# Mutating a helical minibinder against dihydroneopterin aldolase

The target was dihydroneopterin aldolase from Taibaiella, an enzyme of folate biosynthesis. The site comprised a short helix, its flanking residues and a separate proline-rich loop.

Target sequence: MLTVSLAGVRFHAAIGLYPQEAFLLNEIEMQISVSVESGIDTLPLIDYTRLHSIAAASVSEPAALLETVVQRIVTAINLEYPGSKLSVAVRKLNPPMPGTVAHSEVKWES

Starting minibinder, 75 residues: QPRSVLDSFMETIPNINEEWARKITRLLRRNGLREIGDELAGIDADNPDELYAFFERHYDRVDRLFERGLRRARQ

Predicted structure:
Amino acid sequence: MLTVSLAGVRFHAAIGLYPQEAFLLNEIEMQISVSVESGIDTLPLIDYTRLHSIAAASVSEPAALLETVVQRIVTAINLEYPGSKLSVAVRKLNPPMPGTVAHSEVKWES
Amino acid sequence: QPRSVLDSFMETIPNINEEWARKITRLLRRNGLREIGDELAGIDADNPDELYAFFERHYDRVDRLFERGLRRARQ
């Protein structure tokens, strides 16, 4: 099995329900892993530059929920690499809630 | 009546933390409201009553600033 990953991918994006989140932007951090079955002599090309473009596109439009961002990423990867297994984690760093919370996270695994 | 951006934000005050208070302080300081931002920086973010009083005291100017920020974000 071949796995290609990006980790610690960060964007400032308008993700969240609160009005201040639309213009004081949250920091969003992602981890994306794409796995395919292959023999070592016939390794498929999984392009992490393309994975980064998918990640950037997923937050280029506003969204109320982290789940929406995850859905955008998963949908795009399934189109580009059909039949792959995915691990997609999207985090909101320092979310607007009481106290100190390092992040909130939504994760999809197939 | 239509709700202002600041009214909507003020409903979230119980969920404001120190980091988000600092974001708002920086916004105020960068946009010609430095003395108002300095006042906010002196308020304990864990004290919702002081935060409510602060935003009520400076309502019109802060609301206009938040409205501008939201409009720019939608462009």

The helix ran from target P19 to F23, and the proline-rich loop from target N94 to G99. All structures and binding effects were evaluated by computation, and none was measured. Each candidate was built on and compared with the incumbent, the best design so far. Residues below belong to the binder unless marked as the target's.

## Candidate 1

The mutations were N to V at position 15 and F to Y at position 66. N15, in a loop, had hydrogen-bonded to target Y18 and the backbone of target M97, while F66, in helix 4, lay against target F23.

Predicted affinity was far lower, and no reliable pose emerged. Valine cannot form side-chain hydrogen bonds and tyrosine adds polarity, so either could have been responsible.

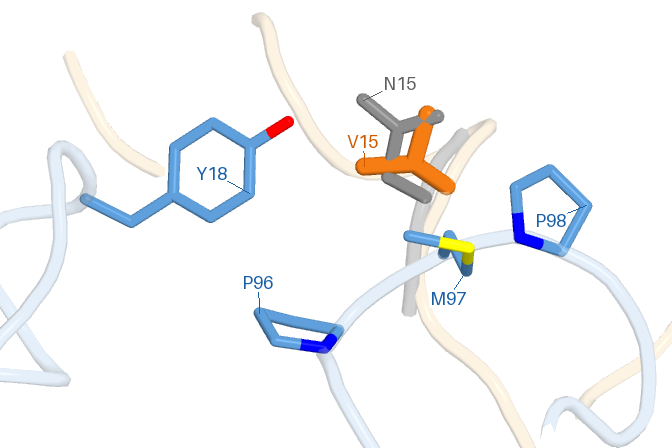
N to V at position 15 near target Y18 and M97, with the old side chain gray, the new one orange and target residues blue. Throughout, dashed lines are the polar contacts of just the one model drawn; the text goes by what most predictions agree on, which may be fewer bonds.

## Candidate 2

Helix 4 received L to Y at position 70 and A to L at position 73. L70 had grazed target A22 and F23, and A73 had rested on the latter.

The pair was predicted to impair binding severely. The binder's placement became uncertain, perhaps because the larger side chains together crowded the target helix.

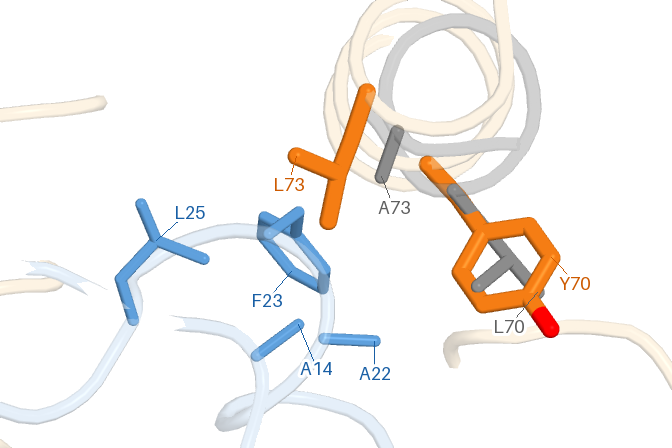
L to Y at position 70 and A to L at position 73, near target A22 and F23.

## Candidate 3

F to H at position 9 accompanied F to Y at position 66. The phenylalanines had contacted target Q20 and F23, respectively.

Predicted affinity fell sharply, again without a dependable pose. Both rings became more polar, possibly weakening nonpolar packing. The starting design remained the incumbent.

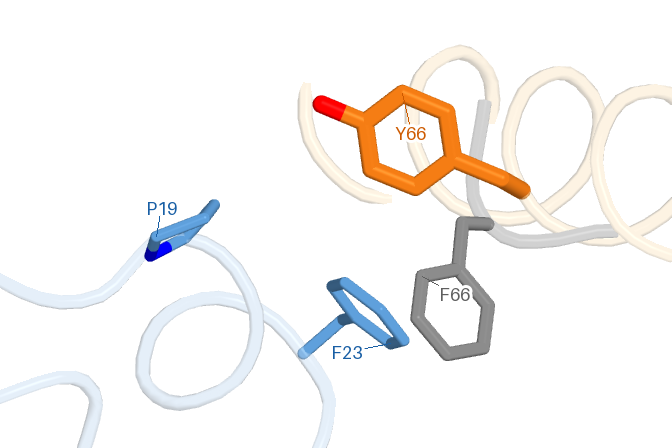
F to Y at position 66, overlaid on the earlier pose, near target P19 and F23.

## Candidate 4

This candidate combined G to L at position 69 with A to I at position 73. G69 had hardly reached target F23, whereas A73 sat against it.

The combination was predicted to improve binding and became the incumbent. L69 packed against target F23, and I73 against target A22 and F23. The pose shifted, bringing V5 onto the target helix, while T12 and N15 gave up their earlier hydrogen bonds. Better burial of the target's aromatic ring plausibly outweighed that cost, though neither mutation was tested alone.

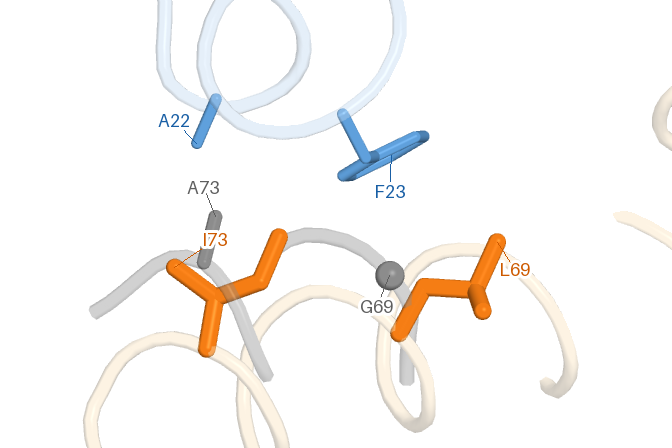
G to L at position 69 and A to I at position 73 near target A22 and F23, with the old binder overlaid on the new pose.

## Candidate 5

Next came P to Y at position 14 and L to I at position 69. In the incumbent, P14 met target P98 and L69 met target F23.

Predicted affinity was much lower. I69 kept its contact, but Y14 only brushed target P98, and a shift in pose broke the hydrogen bond from E11 to target Y18. Proline's rigidity may have helped shape the binder loop.

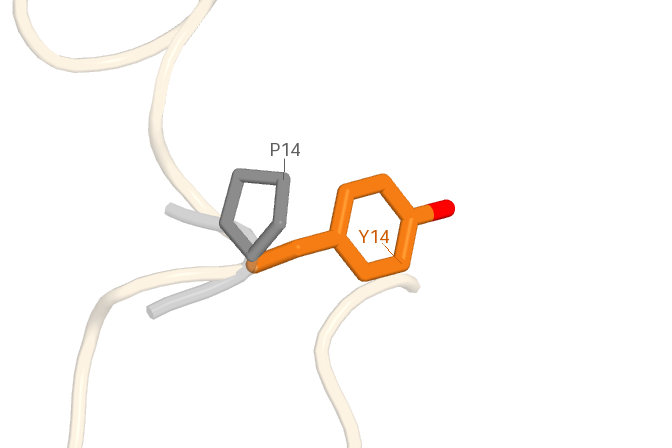
P to Y at position 14, with the old binder overlaid on the new pose and no target residue near enough to draw.

## Candidate 6

The mutations were F to Y at position 9 and P to V at position 14. F9 had leaned on target Q20 and L24, and P14 on target P98.

They were predicted to impair binding greatly, leaving no trustworthy pose. A buried hydroxyl or a loosened loop could each have been the cause.

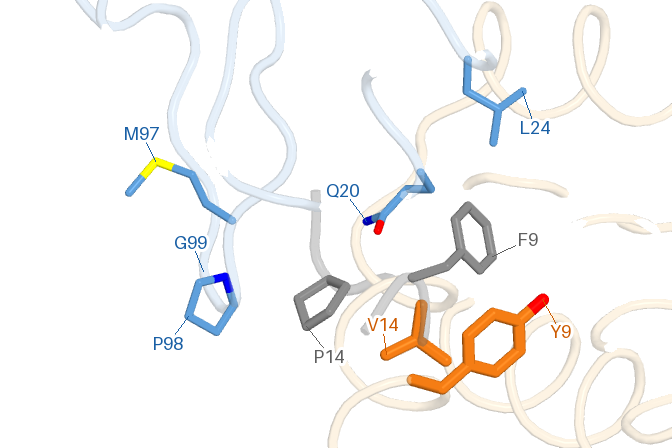
F to Y at position 9 and P to V at position 14, overlaid on the earlier pose, near target Q20, L24 and P98.

## Candidate 7

L to V at position 69 was paired with L to V at position 70. Both leucines had covered target F23, and L70 also reached target P19.

A large drop in predicted affinity followed. The valines still met target F23, but V70 lost target P19, and the P14 contact with target P98 disappeared. Shorter, branched side chains probably filled this space less well.

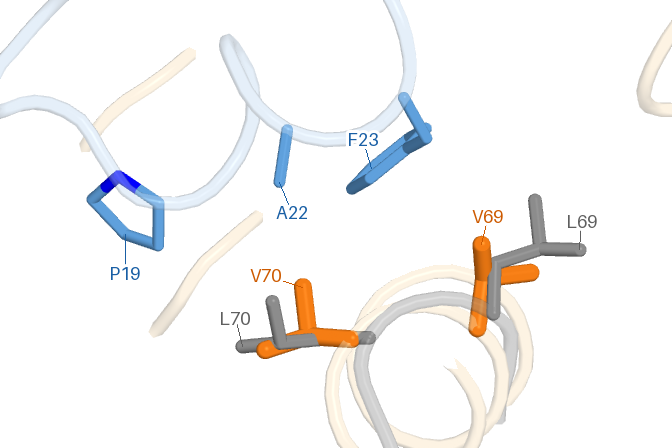
L to V at positions 69 and 70, near target P19, A22 and F23.

## Candidate 8

This candidate carried N to Q at position 15 and E to A at position 19. N15 had hydrogen-bonded to the backbone of target P95 and V101. E19, in helix 2, lay near the like-charged target E27.

Binding was predicted to be strongly impaired. In a shifted pose, Q15 bonded backbone to backbone with target M97, A19 touched target N94, and V5 lost target P19 and Q20. Any relief of repulsion was insufficient, perhaps because the longer amide fitted the loop poorly.

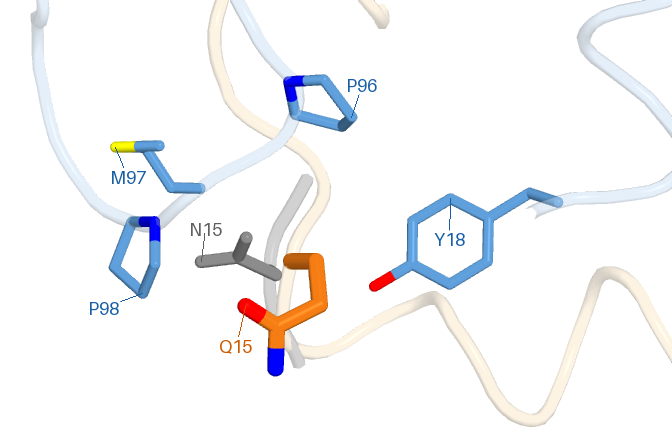
N to Q at position 15 near target Y18 and M97, with the old binder overlaid on the new pose.

## Candidate 9

N to D at position 17 came with F to Y at position 66. N17 had hydrogen-bonded to target N94, and F66 had contacted target F23 and L24.

Predicted affinity was lower. D17 retained the bond, while Y66 kept target F23 but lost L24. Every candidate with Y66 had fared worse, suggesting an unwelcome hydroxyl, but another mutation always accompanied it.

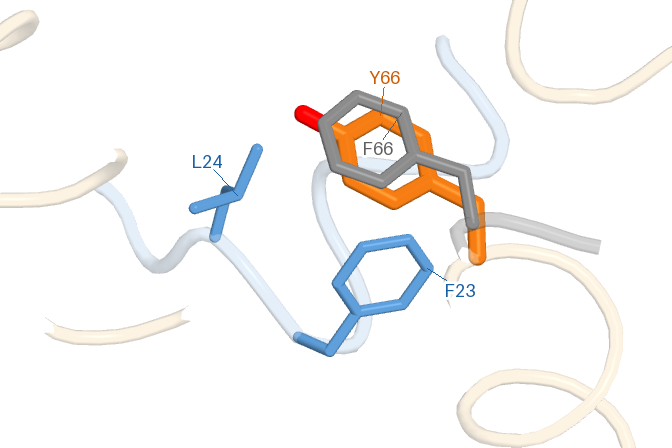
F to Y at position 66, near target F23 and L24.

## Candidate 10

The changes were F to S at position 9 and P to I at position 14, whose original residues had touched target Q20 and L24, and target P98, respectively.

The result was a far lower predicted affinity. The pose moved, S9 hydrogen-bonded to target Q20, and I14 found no lasting partner. The new bond apparently could not repay the lost packing.

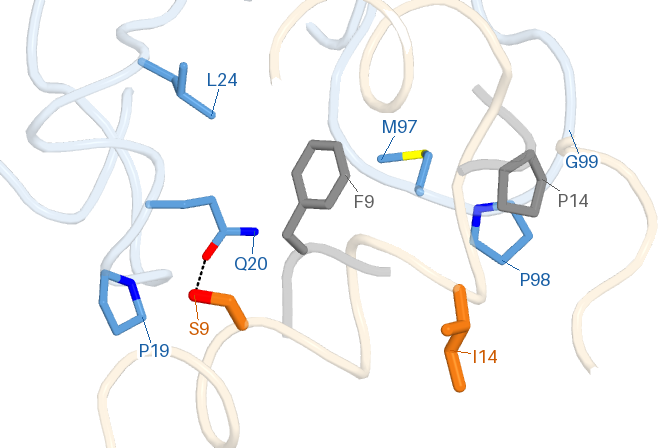
F to S at position 9 and P to I at position 14, near target Q20, L24 and P98.

## Candidate 11

Helix 1 received V to I at position 5 and F to W at position 9. V5 had nestled against target P19, Q20 and F23, with F9 against target Q20 and L24.

The mutations were predicted to impair binding heavily, and the pose could not be established. Enlarging both residues may have overfilled this face.

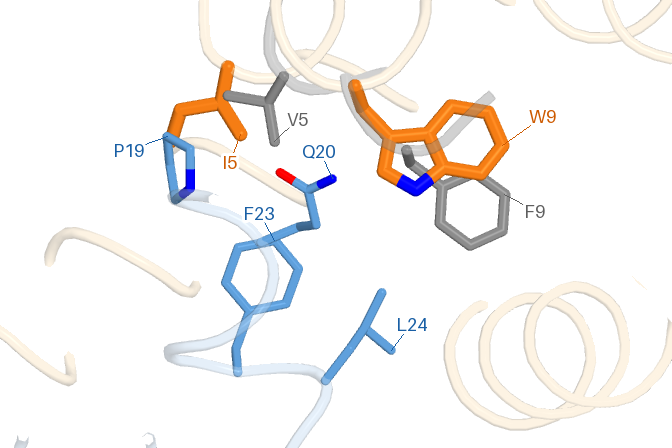
V to I at position 5 and F to W at position 9, near target P19, Q20, F23 and L24.

## Candidate 12

E to Q at position 11 was combined with L to F at position 70. E11 had hydrogen-bonded to target Y18, and L70 had spanned target P19 and F23.

Predicted affinity dropped steeply, so candidate 4 remained the incumbent. F70 kept both partners, but Q11 had no consistent contact, and N17 lost its bond to target N94. Neutral glutamine may have held the tyrosine hydroxyl less well, or the new ring may have nudged the binder.

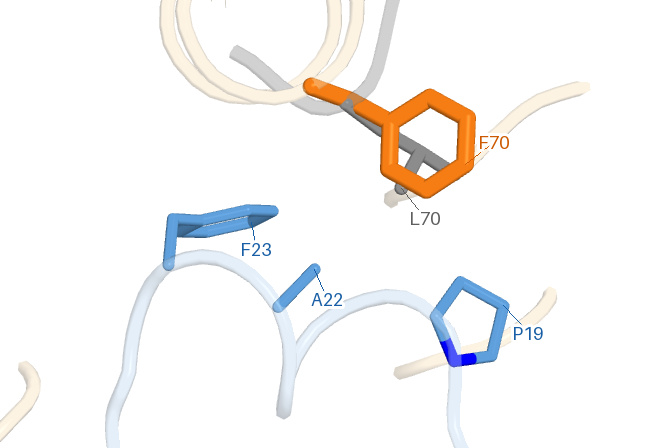
L to F at position 70, near target P19, A22 and F23.

## Candidate 13

The mutations were E to Y at position 19 and I to A at position 73. E19 had sat near the negative charge of target E27, and I73 against target A22 and F23.

Predicted affinity was higher, and this became the incumbent, with L69 carried forward. Y19 packed against target N94, and A73 touched target A22. The pose shifted: V5 lost its packing, while T12 and N15 regained hydrogen bonds to target Q20 and Y18, respectively. Replacing a repelled charge with a broad ring may have helped, as may the smaller residue at 73; their contributions were not separated.

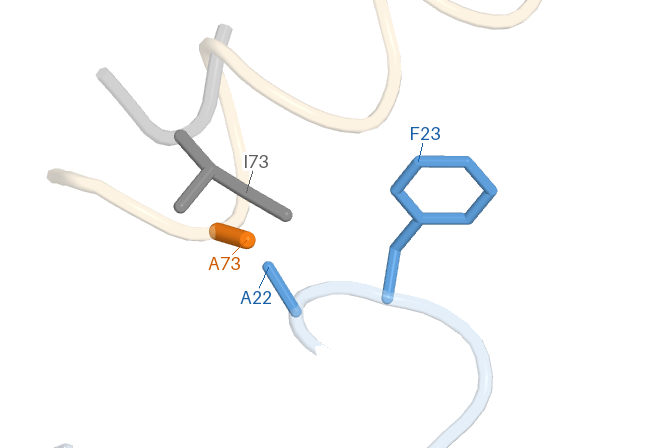
I to A at position 73, near target A22 and F23.

## Candidate 14

V to W at position 5 accompanied S to V at position 8. Both original residues had only skimmed target P19.

This was predicted to impair binding, even though W5, V8 and L70 now all packed against target P19. The added contacts did not explain the decline.

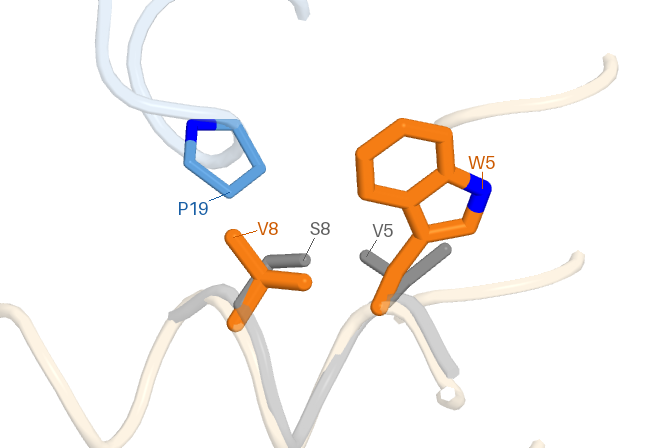
V to W at position 5 and S to V at position 8, near target P19.

## Candidate 15

This candidate had N to M at position 15 and Y to E at position 19. N15 had hydrogen-bonded to target Y18 and the backbone of target M97, and Y19 had covered target N94.

Predicted affinity was far lower. M15 kept the backbone bond and touched target M97 and P98, but lost target Y18. E19 still reached target N94. The missing amide and the restored charge were both plausible causes.

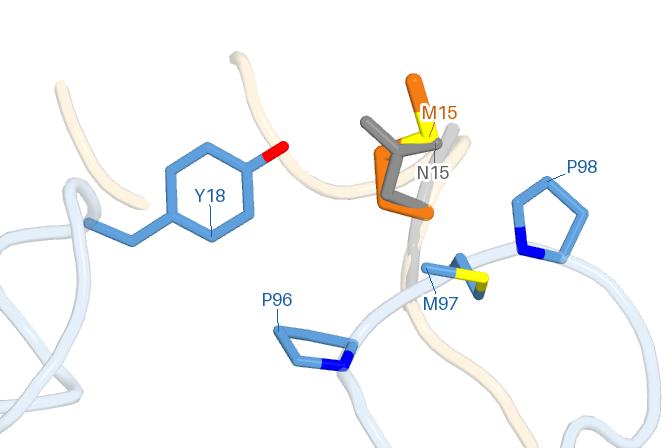
N to M at position 15, near target Y18, M97 and P98.

## Candidate 16

V to E at position 5 was tested with Y to L at position 19. V5 had been marginally near target P19, while Y19 rested on target N94.

Together they were predicted to impair binding severely. E5 made no stable contact. L19 still met target N94, but W20 lost its packing with target Q20 and N26. Tyrosine may have supported the neighboring tryptophan better than leucine, although E5 could also have contributed.

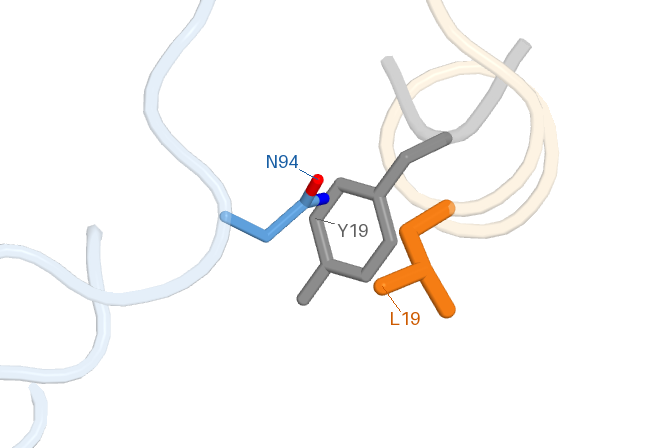
Y to L at position 19, near target N94.

## Candidate 17

The mutations were S to D at position 8 and N to G at position 15. S8 had grazed target P19, and N15 had engaged target Y18 and M97.

Predicted affinity declined. D8 stayed peripheral, and G15 preserved only the backbone bond to target M97. Losing the side chain's grip on target Y18 seemed the likelier cause.

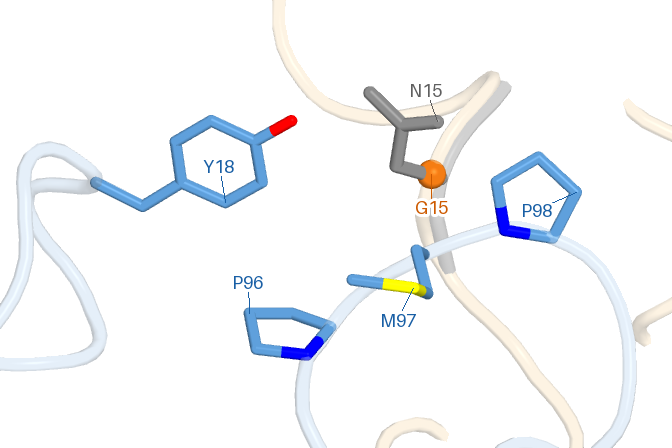
N to G at position 15, near target Y18 and M97.

## Candidate 18

T to F at position 12 was joined by W to S at position 20. T12 had touched target Y18 and hydrogen-bonded to target Q20. W20 had packed among target Q20, E21, L24, N26 and P96, with a hydrogen bond to the backbone of target N94.

A large loss of predicted affinity resulted. F12 contacted target Y18 and P96 but offered no hydrogen bond, and S20 scarcely reached target P96. Removing the indole probably emptied the space between the target's helix and loop.

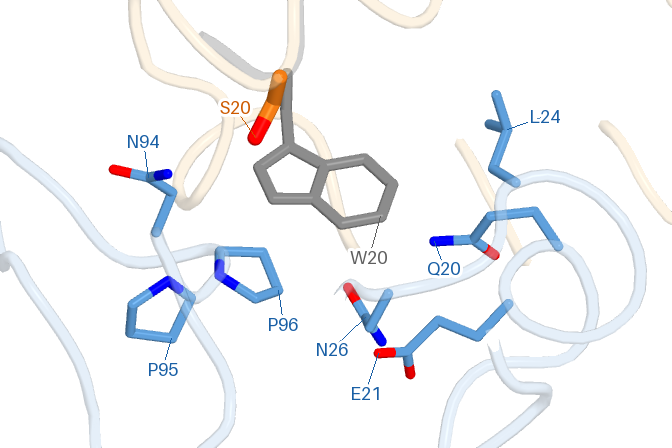
W to S at position 20, near target Q20, E21, L24, N26, N94 and P96.

## Candidate 19

This candidate combined T to Y at position 12 with N to M at position 17. T12 had engaged target Y18 and Q20, and N17 had hydrogen-bonded to the backbone of target P95, M97 and G99.

Binding was predicted to be greatly impaired. Y12 packed against target Y18 and P96, M17 only brushed the target loop, and N15 lost its hydrogen bonds. Larger side chains apparently could not replace this polar network.

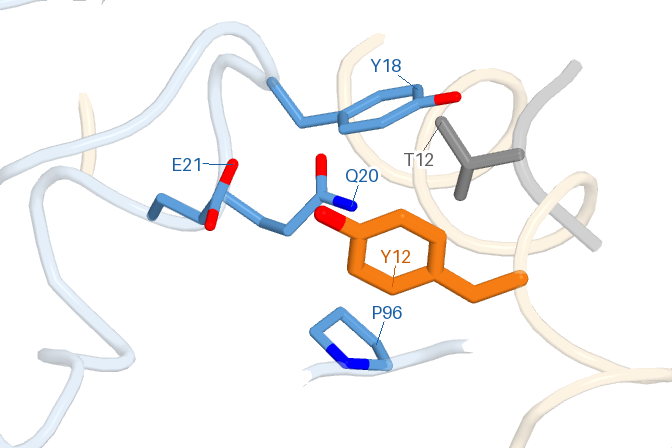
T to Y at position 12, near target Y18, Q20 and P96.

## What the predictions favored

Candidate 13 was the best design overall, with a confidently modelled interface and far higher predicted affinity than the start. It retained E to Y at position 19 and G to L at position 69.

Final sequence: QPRSVLDSFMETIPNINEYWARKITRLLRRNGLREIGDELAGIDADNPDELYAFFERHYDRVDRLFERLLRRARQ

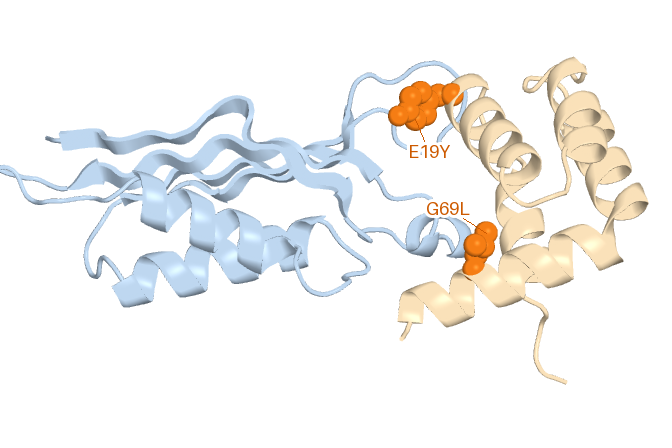
The final complex, with the target pale blue, the binder pale orange and side chains that differ from the start as orange spheres.

Because mutations came in pairs, preferences at single positions remained inferences. The predictions favored a large aromatic, W20, bridging the target's helix and proline-rich loop, with Y19 beside it on target N94. Compact polar residues carried the hydrogen bonds: T12 to target Q20, N15 to target Y18, and N17 to the target loop's backbone. Nonpolar L27, F66, L69 and L70 surrounded target F23. F9 lay on target Q20, the small A73 on target A22, and K23 reached over target L24 to the backbone of target L25.

The predictions disfavored shrinking W20 or the leucines at 69 and 70, replacing N15, N17 or P14, putting aromatics at 12 or 70, and making 9 or 66 more polar. They also argued against an acidic residue at 19, and against adding bulk to helix 1 simply to gain contacts.